The binder covers a short helix, a stretch of beta strands and the neighbouring loops on a cytoplasmic protein from Terriglobus albidus, possibly one domain of it. The binder is a nanobody, numbered sequentially along its chain rather than by an antibody scheme. All structures and binding effects here are computed, not measured.

Target sequence: MATSPVTAADPITCDPEHYTVEFENEKVRVLRIRYGPHEKSPMHSHPPLVGIFLTPHHSRHILANGEVLNMQGNAGDVQYLDSIQHAPENMSDEPFEVIAVELKS

Starting nanobody: EVQLQASGGGLVQPGGSLRLSCAASGITVSSYQMSWYRQAPGKQREVVATILPTGKPYYQDSVEGRFTISRDMAKNTVYLQMNSLKPEDTAVYFCNAKSPTDWFGNYWGQGTQVTVSS

The two are predicted to dock like this:
């Protein structure tokens, strides 16, 4: 049996209101990510990335497998993530902002 | 004051074509991430196409190959060329401008109706 892999959409394709491209070259795509209080995004995918949080953050992520991941932290947090498919929600009464450096193999 | 004026909608048969225009004032379209959204009755608004300041386009899977987003810098206008239209493309179409650098730079135009029916 052969099925095509189903990968969630690119965030720019499905949610350009929250995701803007600040810089892109052959090695990286740098996203500026901004969510207002309690805002959500549909399921989307990222390649491996480094996330840099510019604000405090408290978010809930529905992953492609249906699991729920809760994340919170402080401005200045830096995280490496392998590729992810997720639907984030800002659980805070405050907006959050992230720089995500997506790696191109 | 920023204004986005969408126009060009209408009634067309399946397989037909329309070109939507989004004329901008108060901003320069090449400095913004410009998008077309659509909303069918009873459905959530969805993004259809986006063009980056660099000119790189992005398309929803269901319209790729049929729709083309473009812009005319001299007229400060963004276009959506819609070919091979299908009944499921029926919706009110809106243009949006989102600044990559200004948190508050997020502007919406009024919608233009596209109806595809036989």
């Amino acid at each position: 049996m052969a099925t095509s892999p189903v990968t969630a959409a690119d965030p720019i394709t499905c949610d350009p209101e929250h995701y803007t491209v600040e810089f892109e070259n052959e090695k990286v795509r740098v996203l500026r990510i901004r969510y207002g209080p309690h805002e959500k995004s549909p399921m989307h995918s990222h390649p491996p990335l480094v996330g840099i949080f510019l604000t405090p953050h408290h978010s809930r992520h529905i992953l492609a497998n249906g699991e729920v991941l809760n994340m919170q932290g402080n401005a200045g947090d830096v995280q490496y993530l392998d590729s992810i498919q997720h639907a984030p929600e800002n659980m805070s009464d405050e907006p959050f902002e992230v720089i995500a450096v997506e790696l191109k193999s | 004051e920023v204004q986005l004026q969408a126009s060009g909608g209408g009634l067309v048969q399946p397989g037909g074509s329309l070109r939507l225009s989004c004329a901008a004032s108060g901003i320069t379209v090449s400095s913004y991430q410009m998008s077309w959204y659509r909303q069918a009755p009873g459905k959530q608004r969805e993004v259809v196409a986006t063009i980056l300041p660099t000119g790189k386009p992005y398309y929803q899977d269901s319209v790729e190959g049929r729709f083309t987003i473009s812009r005319d810098m001299a007229k400060n206008t963004v276009y959506l060329q819609m070919n091979s239209l299908k009944p499921e493309d029926t919706a009110v179409y809106f243009c949006n401008a989102k600044s990559p650098t200004d948190w508050f730079g997020n502007y919406w135009g009024q919608g233009t109706q596209v109806t595809v029916s036989s």

Each variant is made from the current lead and compared with it, beginning with this starting design. Mutations are always in the binder.

## Variant 1: Q33I

In CDR1, Q33 hydrogen-bonds to the backbone of target P16, Y19 and V21 and rests against T20. Is Q33I a mutation you would regret ordering?

Result: Probably; predicted binding gets much worse. No reliable bound arrangement emerges, likely because isoleucine cannot replace the amide's hydrogen bonds.

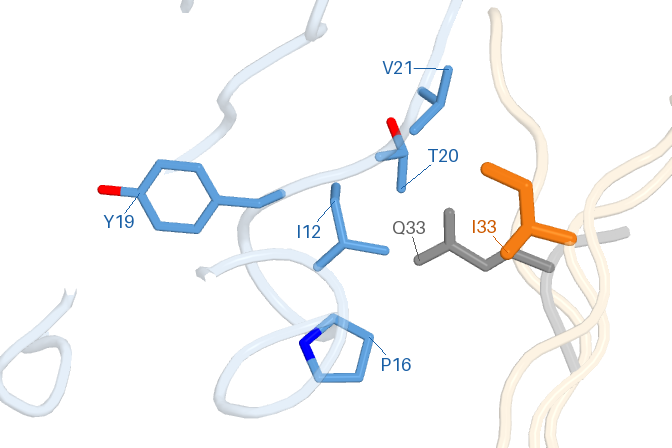
Q33I near target P16, Y19, T20 and V21, with the old side chain gray, the new one orange and target residues blue. Each close-up shows one of several predicted models, with close polar atoms joined by dashes; the text follows the consensus of the predictions, so the two can differ.

## Variant 2: P100E, D102Y, N106L

In CDR3, P100 grazes target T20 to E22, R32 and R34, D102 brushes R34, and N106 hydrogen-bonds to E17. What do P100E, D102Y and N106L do to binding?

Result: They greatly weaken predicted binding, leaving the placement uncertain. Losing proline may loosen the loop, but no mutation can be blamed individually.

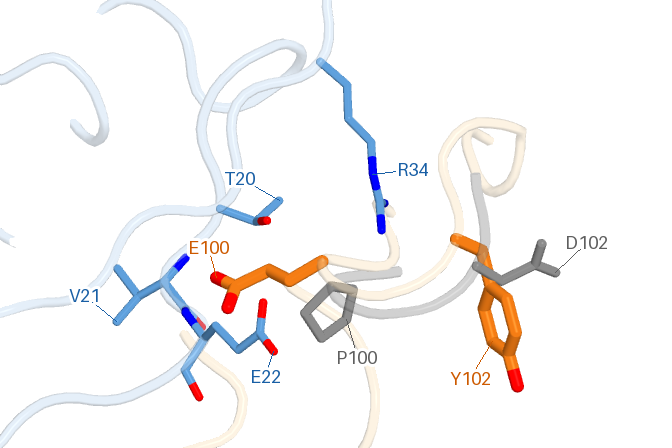
P100E and D102Y, overlaid on the lead's pose, near target T20, E22 and R34.

## Variant 3: L52I

L52 in CDR2 lies against target V21. Would you expect L52I to improve, impair or maintain binding?

Result: It is predicted to improve binding, and the variant becomes the current lead. I52 still meets V21, and its branched shape may fit that hydrophobic spot better. Elsewhere, binder K98 gains contact with target T20, while binder N106 loses its hydrogen bond to target E17.

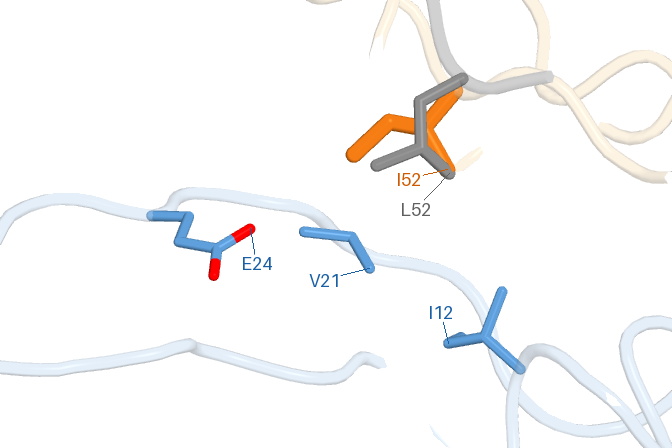
L52I near target I12, V21 and E24.

## Variant 4: V29I, K98R, S99L

V29 in CDR1 makes no lasting target contact. In CDR3, K98 hydrogen-bonds to the backbone of target E17, touches E17 and T20, and sits near the similarly charged R34. The backbone of binder S99 hydrogen-bonds to R34. Would you regret ordering V29I, K98R and S99L?

Result: Probably; modelled binding gets worse. All these contacts persist, and binder P100 adds packing against target T20 and a backbone hydrogen bond to R32. The contacts do not explain the decline.

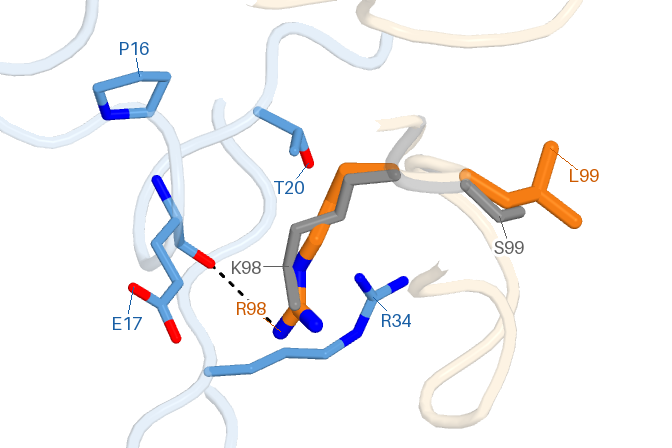
K98R and S99L near target P16, E17, T20 and R34.

## Variant 5: Y58E

Y58 in CDR2 leans on target I12 and hydrogen-bonds to R29. What does Y58E do to binding?

Result: It sharply weakens predicted binding, and the complex cannot be modelled with confidence. Glutamate could in principle pair with arginine, but it probably cannot replace the ring's cover over I12.

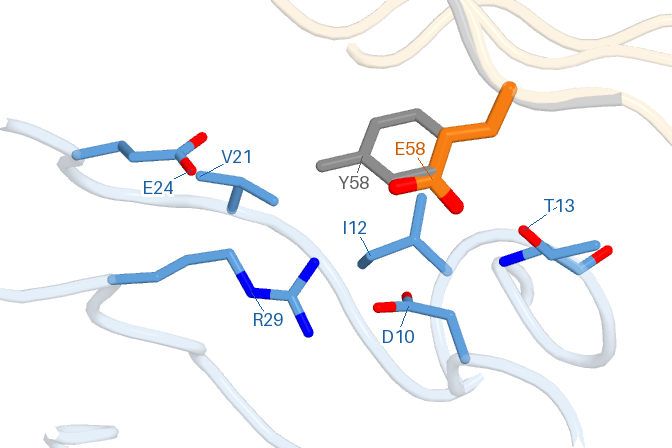
Y58E, overlaid on the lead's pose, near target D10, I12 and R29.

## Variant 6: P53Y

P53 in CDR2 has no consistent contact with the target. Is P53Y likely to improve, impair or maintain binding?

Result: It is predicted to improve binding, and Y53 joins I52 in the current lead. Y53 packs against target F23 and hydrogen-bonds to the backbone of E24, so the gain plausibly comes from reaching unused surface. Binder K98 also no longer sits close to the positive target R34.

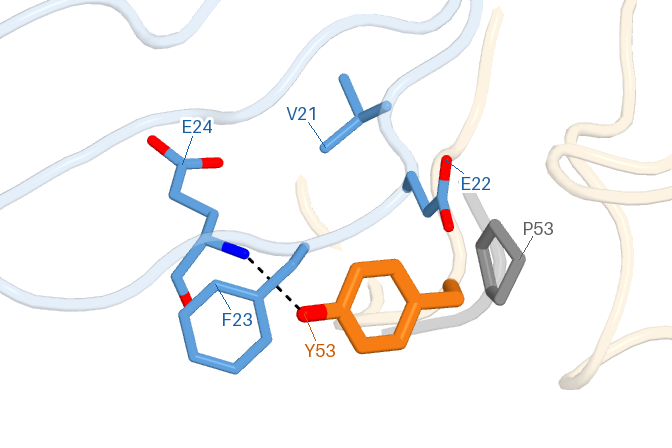
P53Y near target V21, E22, F23 and E24.

## Variant 7: I52L, Y58N, W103I

I52 contacts target V21, while Y58 now rests on D10 and I12 and hydrogen-bonds to R29. W103 in CDR3 spreads across target R34, P95, F96 and E97. Would ordering I52L, Y58N and W103I be a cause for regret?

Result: Probably; computed binding gets much worse, with no dependable pose. Undoing the earlier gain at 52 and removing both aromatic side chains could each contribute.

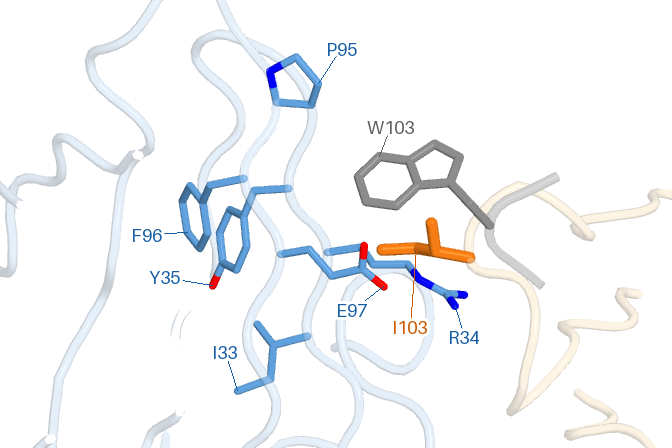
W103I, overlaid on the lead's pose, near target R34, P95, F96 and E97.

## Variant 8: T50N, I52V, Y58P

In CDR2, T50 touches target I12 and P16, I52 touches V21, and Y58 contacts D10, I12 and R29. How do T50N, I52V and Y58P affect binding?

Result: They greatly weaken predicted binding, and no clear placement is found. Together they remove nonpolar surface, and proline may distort the backbone, but these effects cannot be separated.

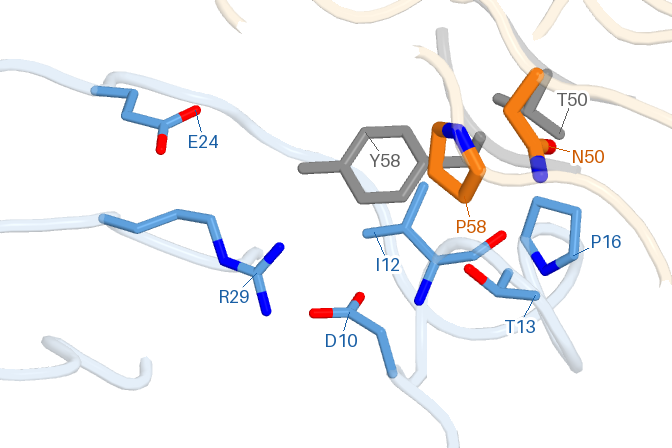
Y58P and T50N, overlaid on the lead's pose, near target I12, P16 and R29.

## Variant 9: K98S

K98 hydrogen-bonds to the backbone of target E17 and lies along E17 and T20. Do you expect K98S to improve, impair or maintain binding?

Result: It is expected to impair binding severely. S98 only skims target P16, E17 and T20, although binder P100 gains a backbone hydrogen bond to target R34. Serine seems too short to supply lysine's packing and hydrogen bond.

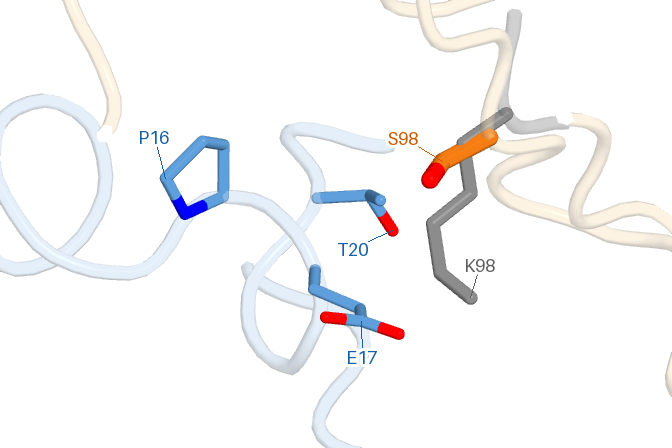
K98S near target P16, E17 and T20.

## Variant 10: S35T, Y58Q, P100L

S35 in CDR1 brushes target P16, Y58 contacts D10, I12 and R29, and P100 now rests on E22. Would you regret ordering S35T, Y58Q and P100L?

Result: Probably; predicted binding drops steeply, and the pose is unresolved. Losing Y58 is a plausible cause, given variant 5, though the other mutations may matter too.

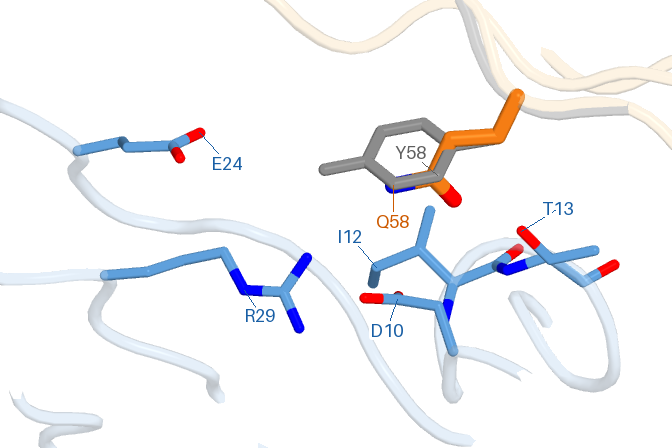
Y58Q, overlaid on the lead's pose, near target D10, I12 and R29.

## Variant 11: Q33N

Q33 contacts target T20 and hydrogen-bonds to the backbone of P16, Y19 and V21. What does Q33N do to binding?

Result: It greatly weakens modelled binding, with no trustworthy pose. Asparagine keeps the amide but is one carbon shorter. Together with Q33I, this suggests that the site needs both hydrogen bonding and glutamine's reach.

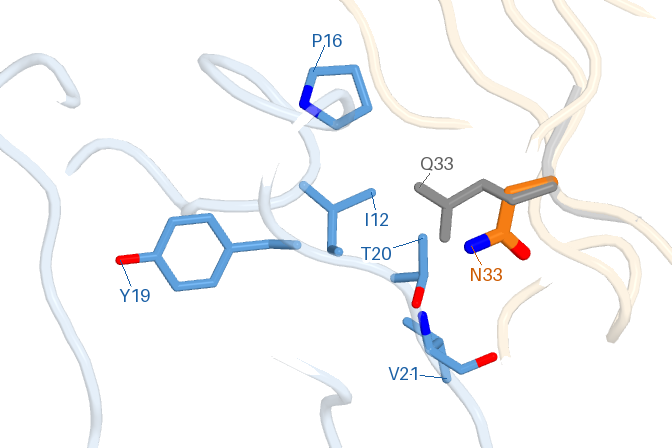
Q33N, overlaid on the lead's pose, near target P16, Y19, T20 and V21.

## Variant 12: T50G

T50 sits against target I12 and P16. Should T50G improve, impair or maintain binding?

Result: It is predicted to impair binding severely, and the model settles on no firm pose. Removing the side chain probably leaves a gap beside these nonpolar residues and may loosen the binder's backbone.

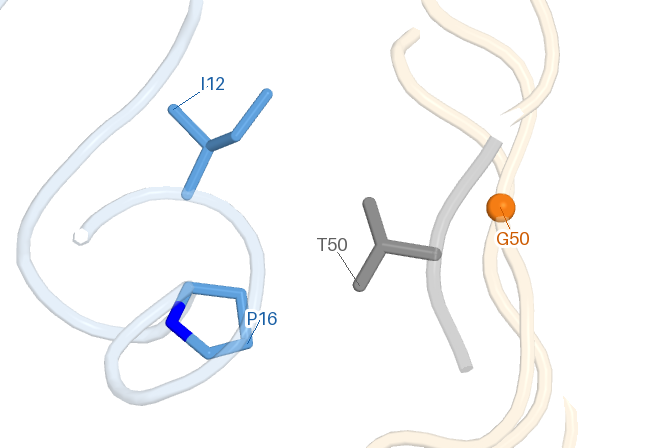
T50G near target I12 and P16.

## Variant 13: Y58L

Y58 covers target D10 and I12 and hydrogen-bonds to R29. Is Y58L an order you would regret?

Result: Probably; predicted binding gets much worse. L58 still packs against I12, but the D10 contact and the hydrogen bond to R29 are gone. A hydrophobic side chain alone appears insufficient here.

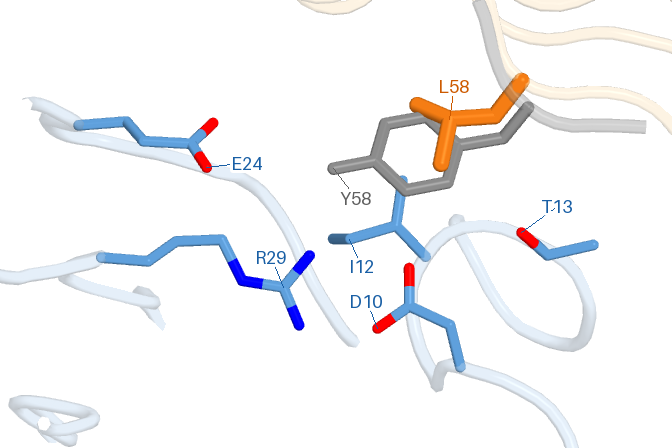
Y58L near target D10, I12 and R29.

## Variant 14: S35N, T50V, Y53F

S35 grazes target P16, and T50 touches I12 and P16. Y53 lies against target F23 and hydrogen-bonds to the backbone of E24. What do S35N, T50V and Y53F do to binding?

Result: They sharply weaken computed binding, leaving no credible pose. Each mutation removes a hydroxyl, and asparagine may crowd P16, but which change matters most is unknown.

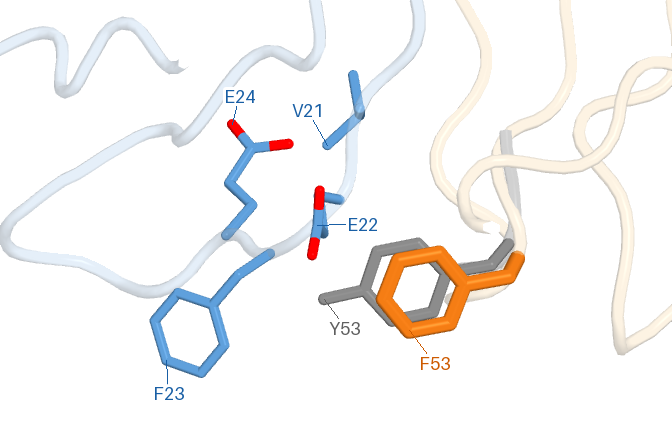
Y53F near target V21, F23 and E24.

## Variant 15: S35V, P100G, D102V

S35 lightly touches target P16, P100 rests on E22, and the backbone of D102 now hydrogen-bonds to R34. Are S35V, P100G and D102V likely to improve, impair or maintain binding?

Result: They are expected to impair binding severely. V35 packs against target P16, but G100 only skims T20, E22 and R32, and V102 merely brushes R34. Binder Y37 loses a hydrogen bond to the target E17 backbone, and binder V47 and K98 lose packing against target C14 and T20, respectively. Such scattered losses suggest that the whole interface shifts.

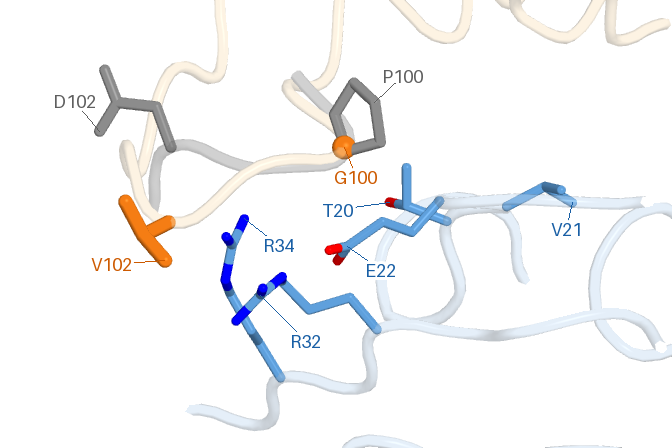
P100G and D102V near target T20, E22, R32 and R34.

## Variant 16: T54S, Y59T, W103R

In CDR2, T54 makes no persistent target contact and Y59 grazes target T13. W103 lies across target R34, P95, F96 and E97. Would you regret ordering T54S, Y59T and W103R?

Result: No, predicted binding improves, and all three mutations enter the current lead. S54 still has no steady contact, T59 still grazes T13, and R103 packs only against R34. Binder Y37 loses its hydrogen bond to the target E17 backbone. The contacts do not explain the gain, but the tryptophan's broad packing appears dispensable in this combination.

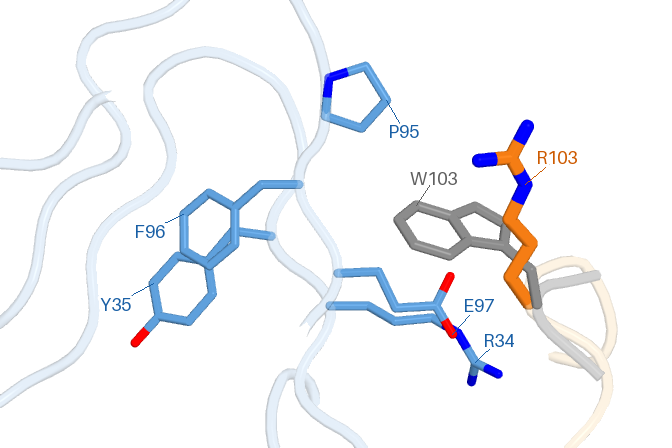
W103R near target R34, P95, F96 and E97.

## Variant 17: Y58R

Y58 packs against target D10 and I12 and hydrogen-bonds to R29. What does Y58R do to binding?

Result: It greatly weakens predicted binding, and the placement becomes uncertain. Arginine may be repelled by R29 and, like the other replacements, lacks tyrosine's pairing of ring and hydroxyl.

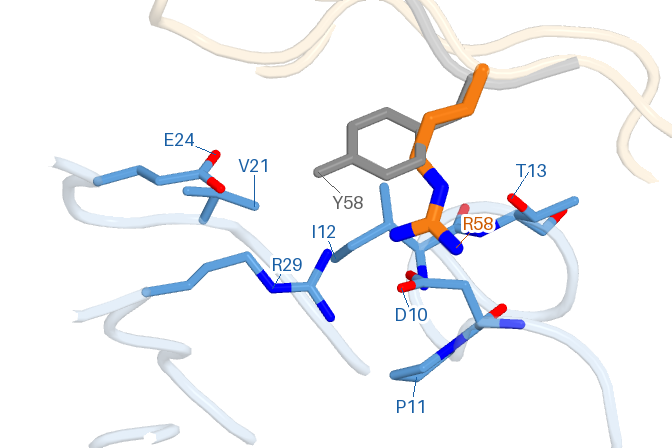
Y58R, overlaid on the lead's pose, near target D10, I12 and R29.

## What the target favors

The best design is variant 16, carrying L52I, P53Y, T54S, Y59T and W103R. Its predicted binding is far better than the starting design's, and its interface is modelled with confidence.

Final nanobody: EVQLQASGGGLVQPGGSLRLSCAASGITVSSYQMSWYRQAPGKQREVVATIIYSGKPYTQDSVEGRFTISRDMAKNTVYLQMNSLKPEDTAVYFCNAKSPTDRFGNYWGQGTQVTVSS

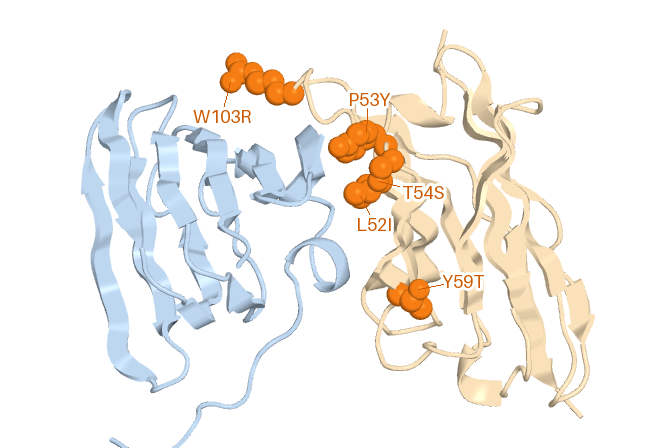
The final complex, with the target pale blue, the binder pale orange and side chains that differ from the start as orange spheres.

The predictions favor glutamine at binder position 33, reaching the backbone of target P16, Y19 and V21. They favor tyrosine at 58, covering target D10 and I12 while hydrogen-bonding to R29. Position 50 suits threonine against target I12, and 98 suits lysine's long reach to target E17 and T20. The individually supported gains are isoleucine at 52, against target V21, and tyrosine at 53, against target V21, F23 and the E24 backbone.

The final model also has binder V47 against target C14 and P16, and a salt bridge from binder K56 to target E24, though neither position is varied. The backbone of binder residues 99 to 101 hydrogen-bonds to target R34, and binder R103 packs against it. Arginine at 103 is supported only alongside S54 and T59.

The predictions argue against replacing Q33 or Y58, even with chemically related residues, and against stripping T50 or K98 down to glycine or serine. Variants that change S35 or P100 also fare poorly, but always carry other mutations, so those positions call for caution rather than a firm rule.